Side-chain swaps in a minibinder for a DUF2185 domain-containing protein

The target is a DUF2185 domain-containing protein.

Target sequence: MEKWTFPDPPNVAVFLDRGIVTRGDWIAYVSHDDDDGAWQFHTSETGPVDEGDAMIVSLQSVLRRDESLLALADLPEGWHAWRTSKSSPWQRAKSRPASSNDNE

Starting binder sequence: GLTMRELIELIKRMLKEAFAKKGFNFADALTDIIDAFQKAGEKDVYLVFSPSPENIRSFVDLYEAVLAQ

Predicted complex (target, then binder):
């Protein structure tokens, strides 16, 4: 029996790249946003996307697609995680807020 | 064109503004919409977003319909 380990409820609304659902693209980047607590799940694609490429789904549905995300259950708000391939371990860091040159 | 990060940030801003005009928190409202579909028997709920006034309005209308249940 698999235990739910995220602090968010399983039905919490999260954002993801539609390609993860429709094409089976692997998840390469995860953000746990500090401004609203939202989760975002992205592919390795960095170029322009179509306006219809974003989806809102339940967190539970994303975890059913990629169990490696269980390693990110303790990722705090304001942090993000990435990996270089589907088989690579997740790396994580605190997200850098947009800043002026004054705070470098 | 927009990157995926830029698109999601646009979506979040538009939803926050539209739901806030009605006194709603957008994240809670979206979660309640998903919960309502799941309770009605939909196992996988996927909400596709387009950053158009019509699409934004449709999410707000949907949530108001959920509240009316």
């Amino acid at each position: 029996m698999e235990k739910w380990t995220f602090p968010d409820p399983p039905n919490v609304a999260v954002f993801l790249d539609r390609g993860i659902v429709t094409r089976g693209d692997w998840i390469a980047y995860v953000s746990h946003d500090d401004d609203d607590g939202a989760w975002q799940f992205h592919t390795s694609e960095t170029g322009p996307v179509d306006e219809g490429d974003a989806m809102i789904v339940s967190l539970q549905s994303v975890l059913r697609r990629d169990e490696s995300l269980l390693a990110l259950a303790d990722l705090p708000e304001g942090w993000h995680a990435w990996r270089t391939s589907k088989s690579s371990p997740w790396q994580r860091a605190k997200s850098r807020p947009a800043s002026s040159n004054d705070n470098e | 064109g927009l990157t995926m990060r830029e698109l999601i940030e646009l979506i979040k801003r538009m939803l926050k503004e539209a739901f806030a005009k009605k006194g709603f928190n957008f994240a809670d409202a979206l979660t309640d919409i998903i919960d309502a579909f799941q309770k009605a028997g939909e196992k996988d709920v996927y909400l596709v977003f387009s950053p158009s006034p019509e699409n934004i309005r449709s999410f707000v209308d949907l949530y108001e319909a959920v509240l009316a249940q």

All structures and binding outcomes here are computed predictions, and none has been measured.

If we introduce L30W/F49W into the starting binder, does predicted binding go down?

Result: Yes, it drops, and the starting design remains the current lead. Trp30 rests more fully on target Ala13 and Ile56 than leucine does, but Trp49 loses the backbone hydrogen bond from Phe49 to target Ala54. Binder Thr31 and Ile34 also lose contacts. The bulky rings may disturb the fit, though this variant cannot separate their effects.

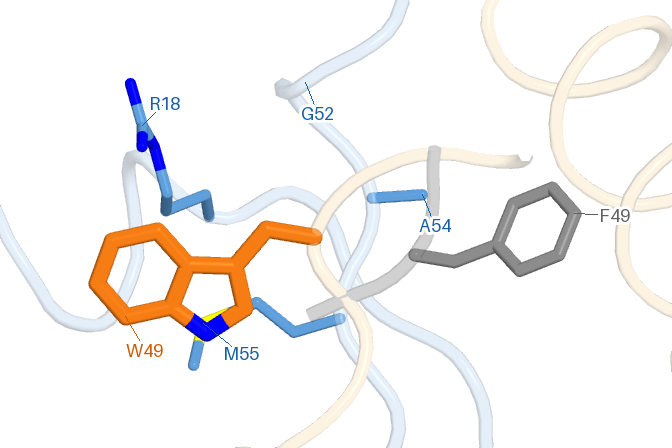
F49W is shown near target Arg18, Gly52, Ala54 and Met55, with the old side chain gray, the new one orange and target residues blue. Here and below, any dashes link polar atoms that lie close in one sampled model; the text goes by what most predictions agree on, which may be fewer bonds.

Is A27L predicted to be beneficial, detrimental or neutral?

Result: Beneficial, and the swap is carried forward. Ala27, in the binder's second helix, has no lasting contact with the target, whereas leucine reaches target Ala13 and Ala38. The longer nonpolar side chain probably fills space over these small residues.

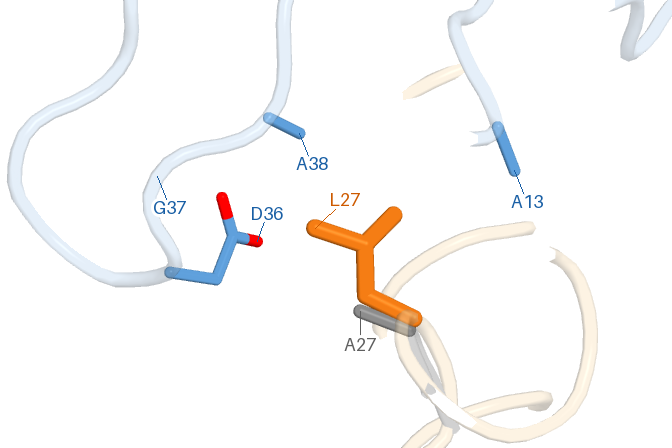
A27L is shown with target Ala13, Asp36, Gly37 and Ala38.

Relative to the current lead, is F26Y/V48E modelled as a tighter or a looser binder?

Result: Tighter, and both swaps are kept. In the second helix, Tyr26 retains phenylalanine's contacts with target Phe15 and Asp36 and adds a hydrogen bond to Asp36. In the binder's loop, Glu48 trades valine's packing against target Asp53 and Met55 for a salt bridge to target Arg18. Both new groups find suitable polar partners, so either or both may account for the gain.

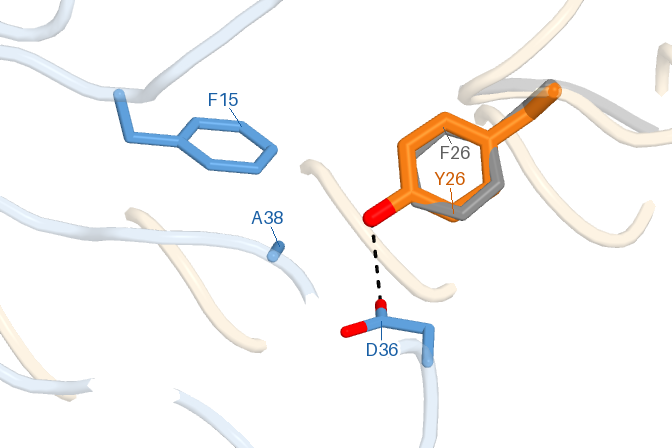
F26Y is shown with target Phe15, Asp36 and Ala38.

Does I11L leave predicted binding intact?

Result: Yes, essentially untouched, and the current lead stays. Ile11, in the binder's first helix, only grazes target Phe15 and Ala54, and leucine grazes Ala54 alone. Exchanging similar side chains at so light a contact probably changes little.

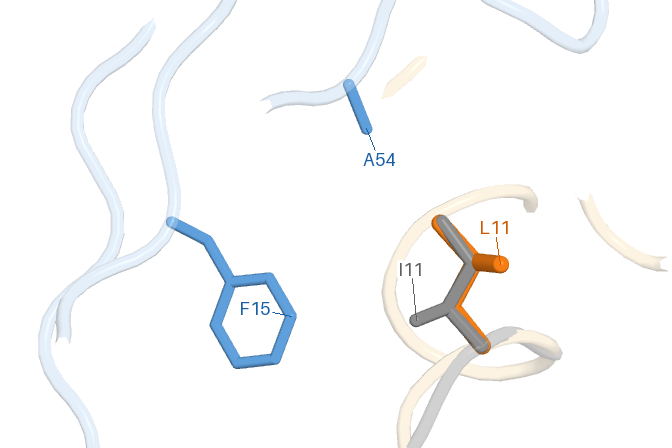
I11L is shown with target Phe15 and Ala54.

Is the D35L variant computed to be a better binder, a worse binder or equivalent?

Result: Equivalent, so the swap is set aside. Binder Asp35, in the second helix, forms a hydrogen bond with target Asn11, which leucine merely brushes. That bond appears dispensable, perhaps because water can replace it.

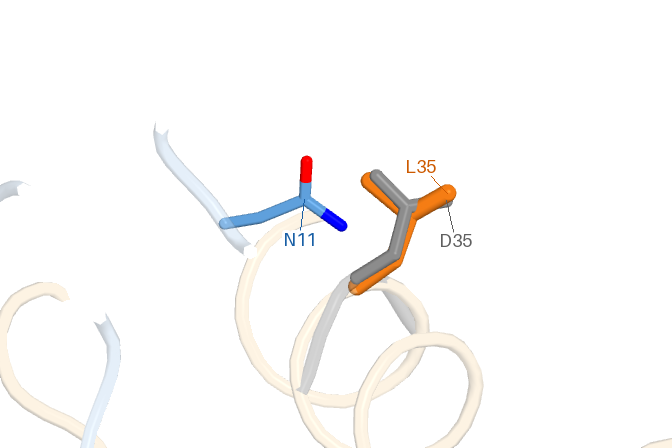
D35L is shown with target Asn11.

Would L7R be expected to compromise the binder's hold on the target?

Result: Yes, it likely would, and Leu7 stays. This first-helix leucine lies against target Val49, Glu51 and Ala54. Arginine only skims target Val49 and Gly52 and forms no salt bridge despite the acidic residues nearby. The site seems to reward nonpolar packing more than charge.

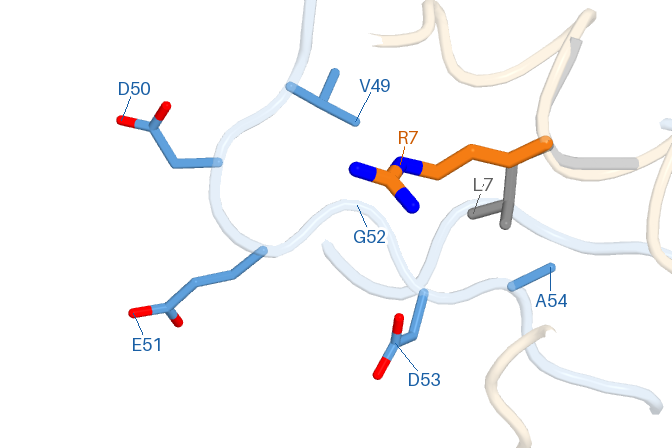
L7R is shown with the target stretch from Val49 to Ala54.

If we introduce K16R, does predicted binding go down?

Result: No, it holds steady, and the current lead is unchanged. Lys16, in the binder's first helix, forms salt bridges with target Asp35 and Asp36. Arginine preserves both, suggesting that either positive side chain suits this acidic loop.

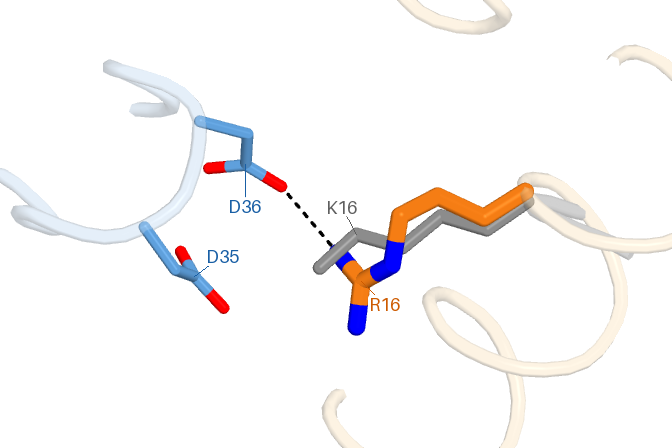
K16R is shown with target Asp35 and Asp36.

Which label fits the prediction for K12R/D44V: beneficial, detrimental or neutral?

Result: Detrimental, and neither swap is kept. Like lysine, Arg12 in the first helix touches target Phe15 and pairs with target Asp33, Asp35 and Asp36. In the binder's loop, Val44 gives up the salt bridge from Asp44 to target Arg64 and finds no stable partner. That loss is a plausible cause, but neither swap is tested alone.

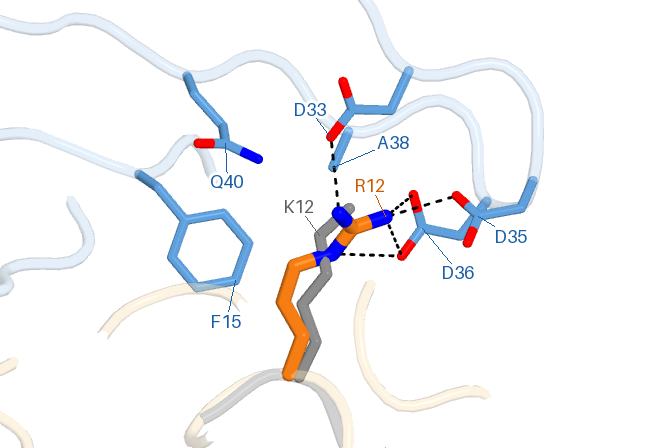
K12R is shown with target Phe15, Asp33, Asp35, Asp36, Ala38 and Gln40.

Compared with the current lead, is L47V predicted to bind more tightly or more loosely?

Result: More loosely, so Leu47 stays. At this binder loop position, both leucine and valine lie against target Ile56 and share a backbone hydrogen bond with it. The contacts do not explain the drop.

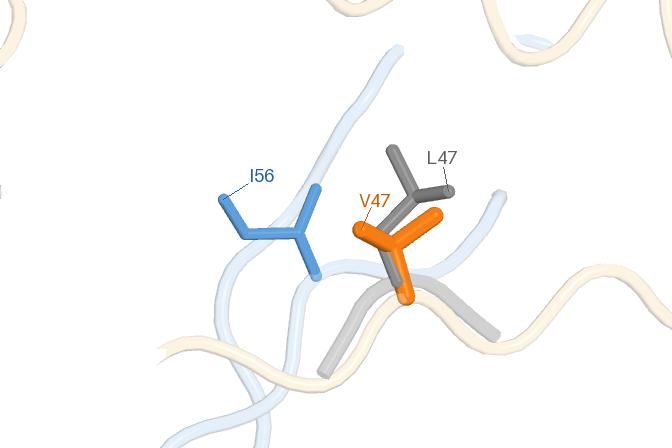
L47V is shown with target Ile56.

Does T3N preserve binding in the model?

Result: Yes, it is about the same, and the swap is not adopted. Near the binder's N terminus, threonine and asparagine both make only glancing contact with the target loop from Thr46 to Val49, so there is probably little to lose.

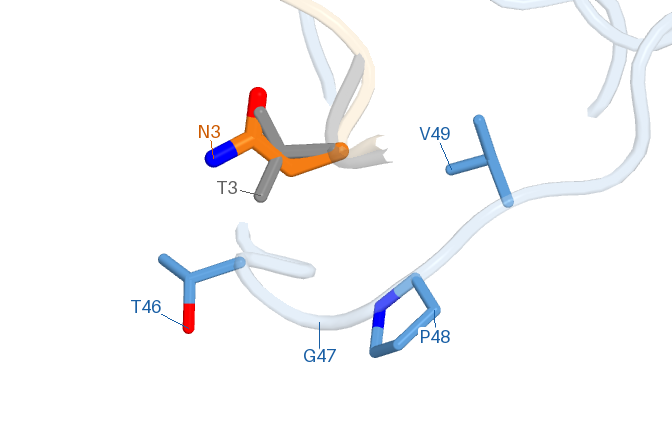
T3N is shown with target Thr46, Gly47, Pro48 and Val49.

How does L47D fare in the prediction: better binder, worse binder or equivalent?

Result: Equivalent, and the current lead stands. Asp47 loses leucine's packing and backbone hydrogen bond with target Ile56 but gains a salt bridge to target Arg18. Binder Phe49 takes over the backbone bond, binder Ser50 also bonds to Arg18, and binder Asp44 parts from target Arg64. The loop seems to find another arrangement in which gains offset losses.

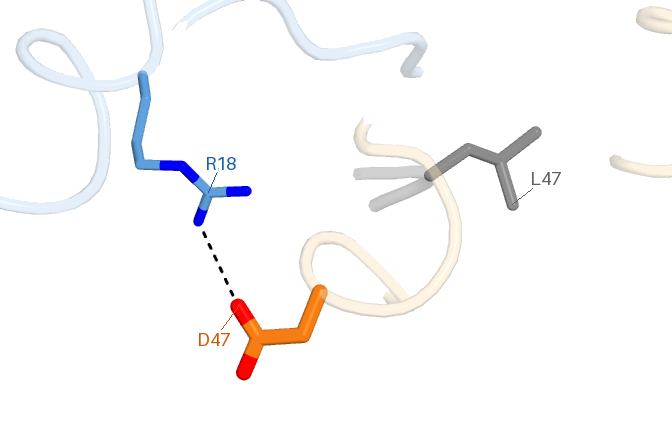
L47D is shown with target Arg18, with the old binder overlaid on the new pose.

Is K16N/P51H expected to weaken the binder's hold?

Result: Yes, it probably weakens it, and both swaps are dropped. Neutral, shorter Asn16 loses lysine's salt bridges to target Asp35 and Asp36, while His51 in the binder's loop touches target Glu51 as proline does. Binder Tyr26 also comes away from target Phe15. The missing charge is a reasonable suspect, though histidine may contribute.

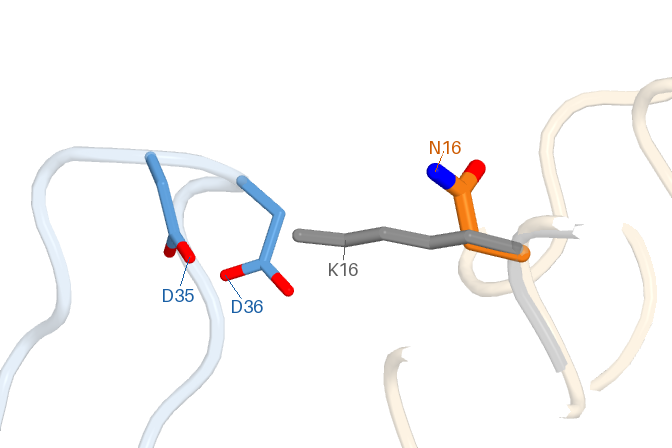
K16N is shown with target Asp35 and Asp36.

If we introduce I8V, does computed binding fall?

Result: No, it holds level, and Ile8 is retained. Both side chains reach from the first helix to target Phe15 and Gln40, so the smaller valine apparently covers enough of this surface.

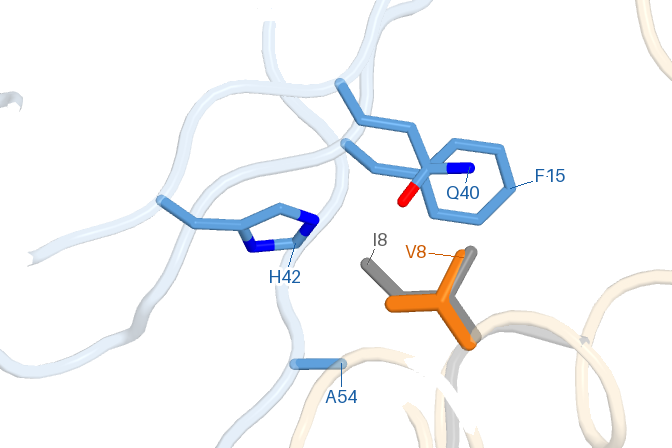
I8V is shown with target Phe15, Gln40, His42 and Ala54.

Is the predicted effect of F49I beneficial, detrimental or neutral?

Result: Beneficial, and this variant becomes the current lead. Before the swap, loop residue Phe49 rests against target Ile56, whereas isoleucine spans target Ala54, Met55 and Ile56. Binder Leu15 also gains contact with target Phe15. A compact, branched side chain may fit this strand better than an aromatic ring.

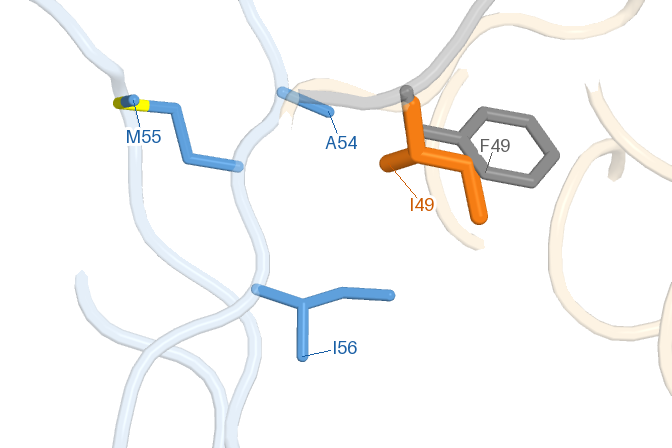
F49I is shown with target Ala54, Met55 and Ile56.

Against the current lead, is L30W alone modelled as tighter or looser?

Result: Looser, so Leu30 stays in the second helix. Either side chain contacts target Ile56, but with tryptophan present, binder Leu47 loses its own packing there. The large ring may crowd this region, which would also fit the L30W/F49W outcome.

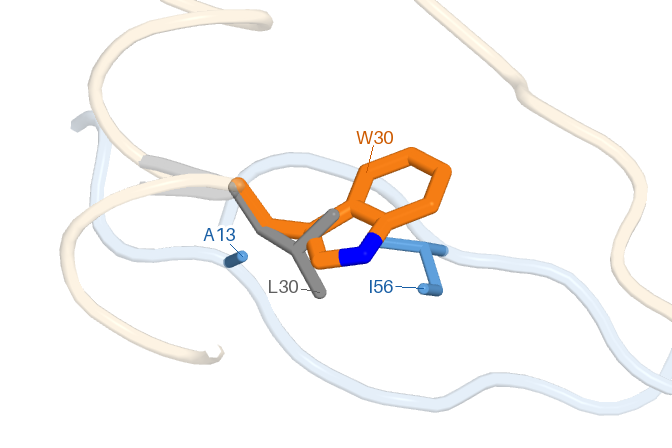
L30W is shown with target Ala13 and Ile56.

Does T3Q/I49E leave predicted binding intact?

Result: No, it impairs it severely, and neither swap is kept. Gln3 turns threonine's light touch into a hydrogen bond with the backbone of target Thr46. Glu49, however, loses all of isoleucine's packing along target Ala54 to Ile56. Nearby, binder Tyr46, Glu48 and Pro51 lose contacts with target Val21, Arg18 and Glu51, respectively. A charge at this nonpolar site probably unsettles the loop, although I49E is not tested alone.

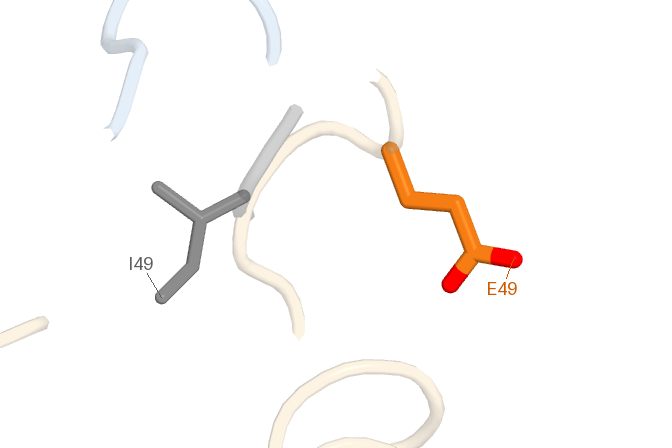
I49E is shown with the old binder overlaid on the new pose and no target residue close enough to draw.

The best design overall carries F26Y/A27L/V48E/I49 side chains from the swaps kept above, with F49I supplying the isoleucine. It is predicted to bind far better than the start, and its interface is modelled with confidence.

Final binder sequence: GLTMRELIELIKRMLKEAFAKKGFNYLDALTDIIDAFQKAGEKDVYLEISPSPENIRSFVDLYEAVLAQ

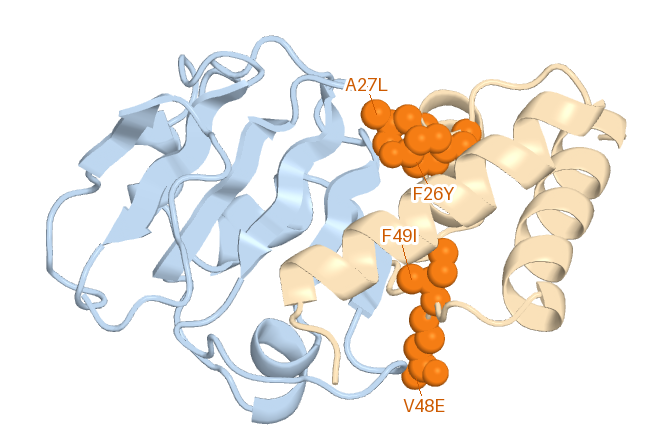
The final complex is shown with the target pale blue, the binder pale orange and the side chains that differ from the start as orange spheres.

For this target, the predictions favor medium-sized nonpolar side chains at the packing sites: binder Leu7 against target Val49, Leu27 over target Ala13 and Ala38, Leu30 on target Ile56, and Ile49 along target Ala54 to Ile56. Either isoleucine or valine at binder position 8 covers target Phe15.

Around these sites, they favor complementary polar groups. Positive side chains at binder positions 12 and 16 face the target's aspartate cluster, Tyr26 bonds to target Asp36, and binder Asp44 and Glu48 pair with target Arg64 and Arg18. Support for these comes mostly from paired swaps, so their individual worth is uncertain.

Binder positions 3, 11 and 35 tolerate the single swaps tried, and position 47 accepts leucine or aspartate. The predictions argue against arginine at 7, tryptophan at 30 and valine at 47 and, from paired swaps only, against removing the charge at 16 or 44 or placing tryptophan or glutamate at 49.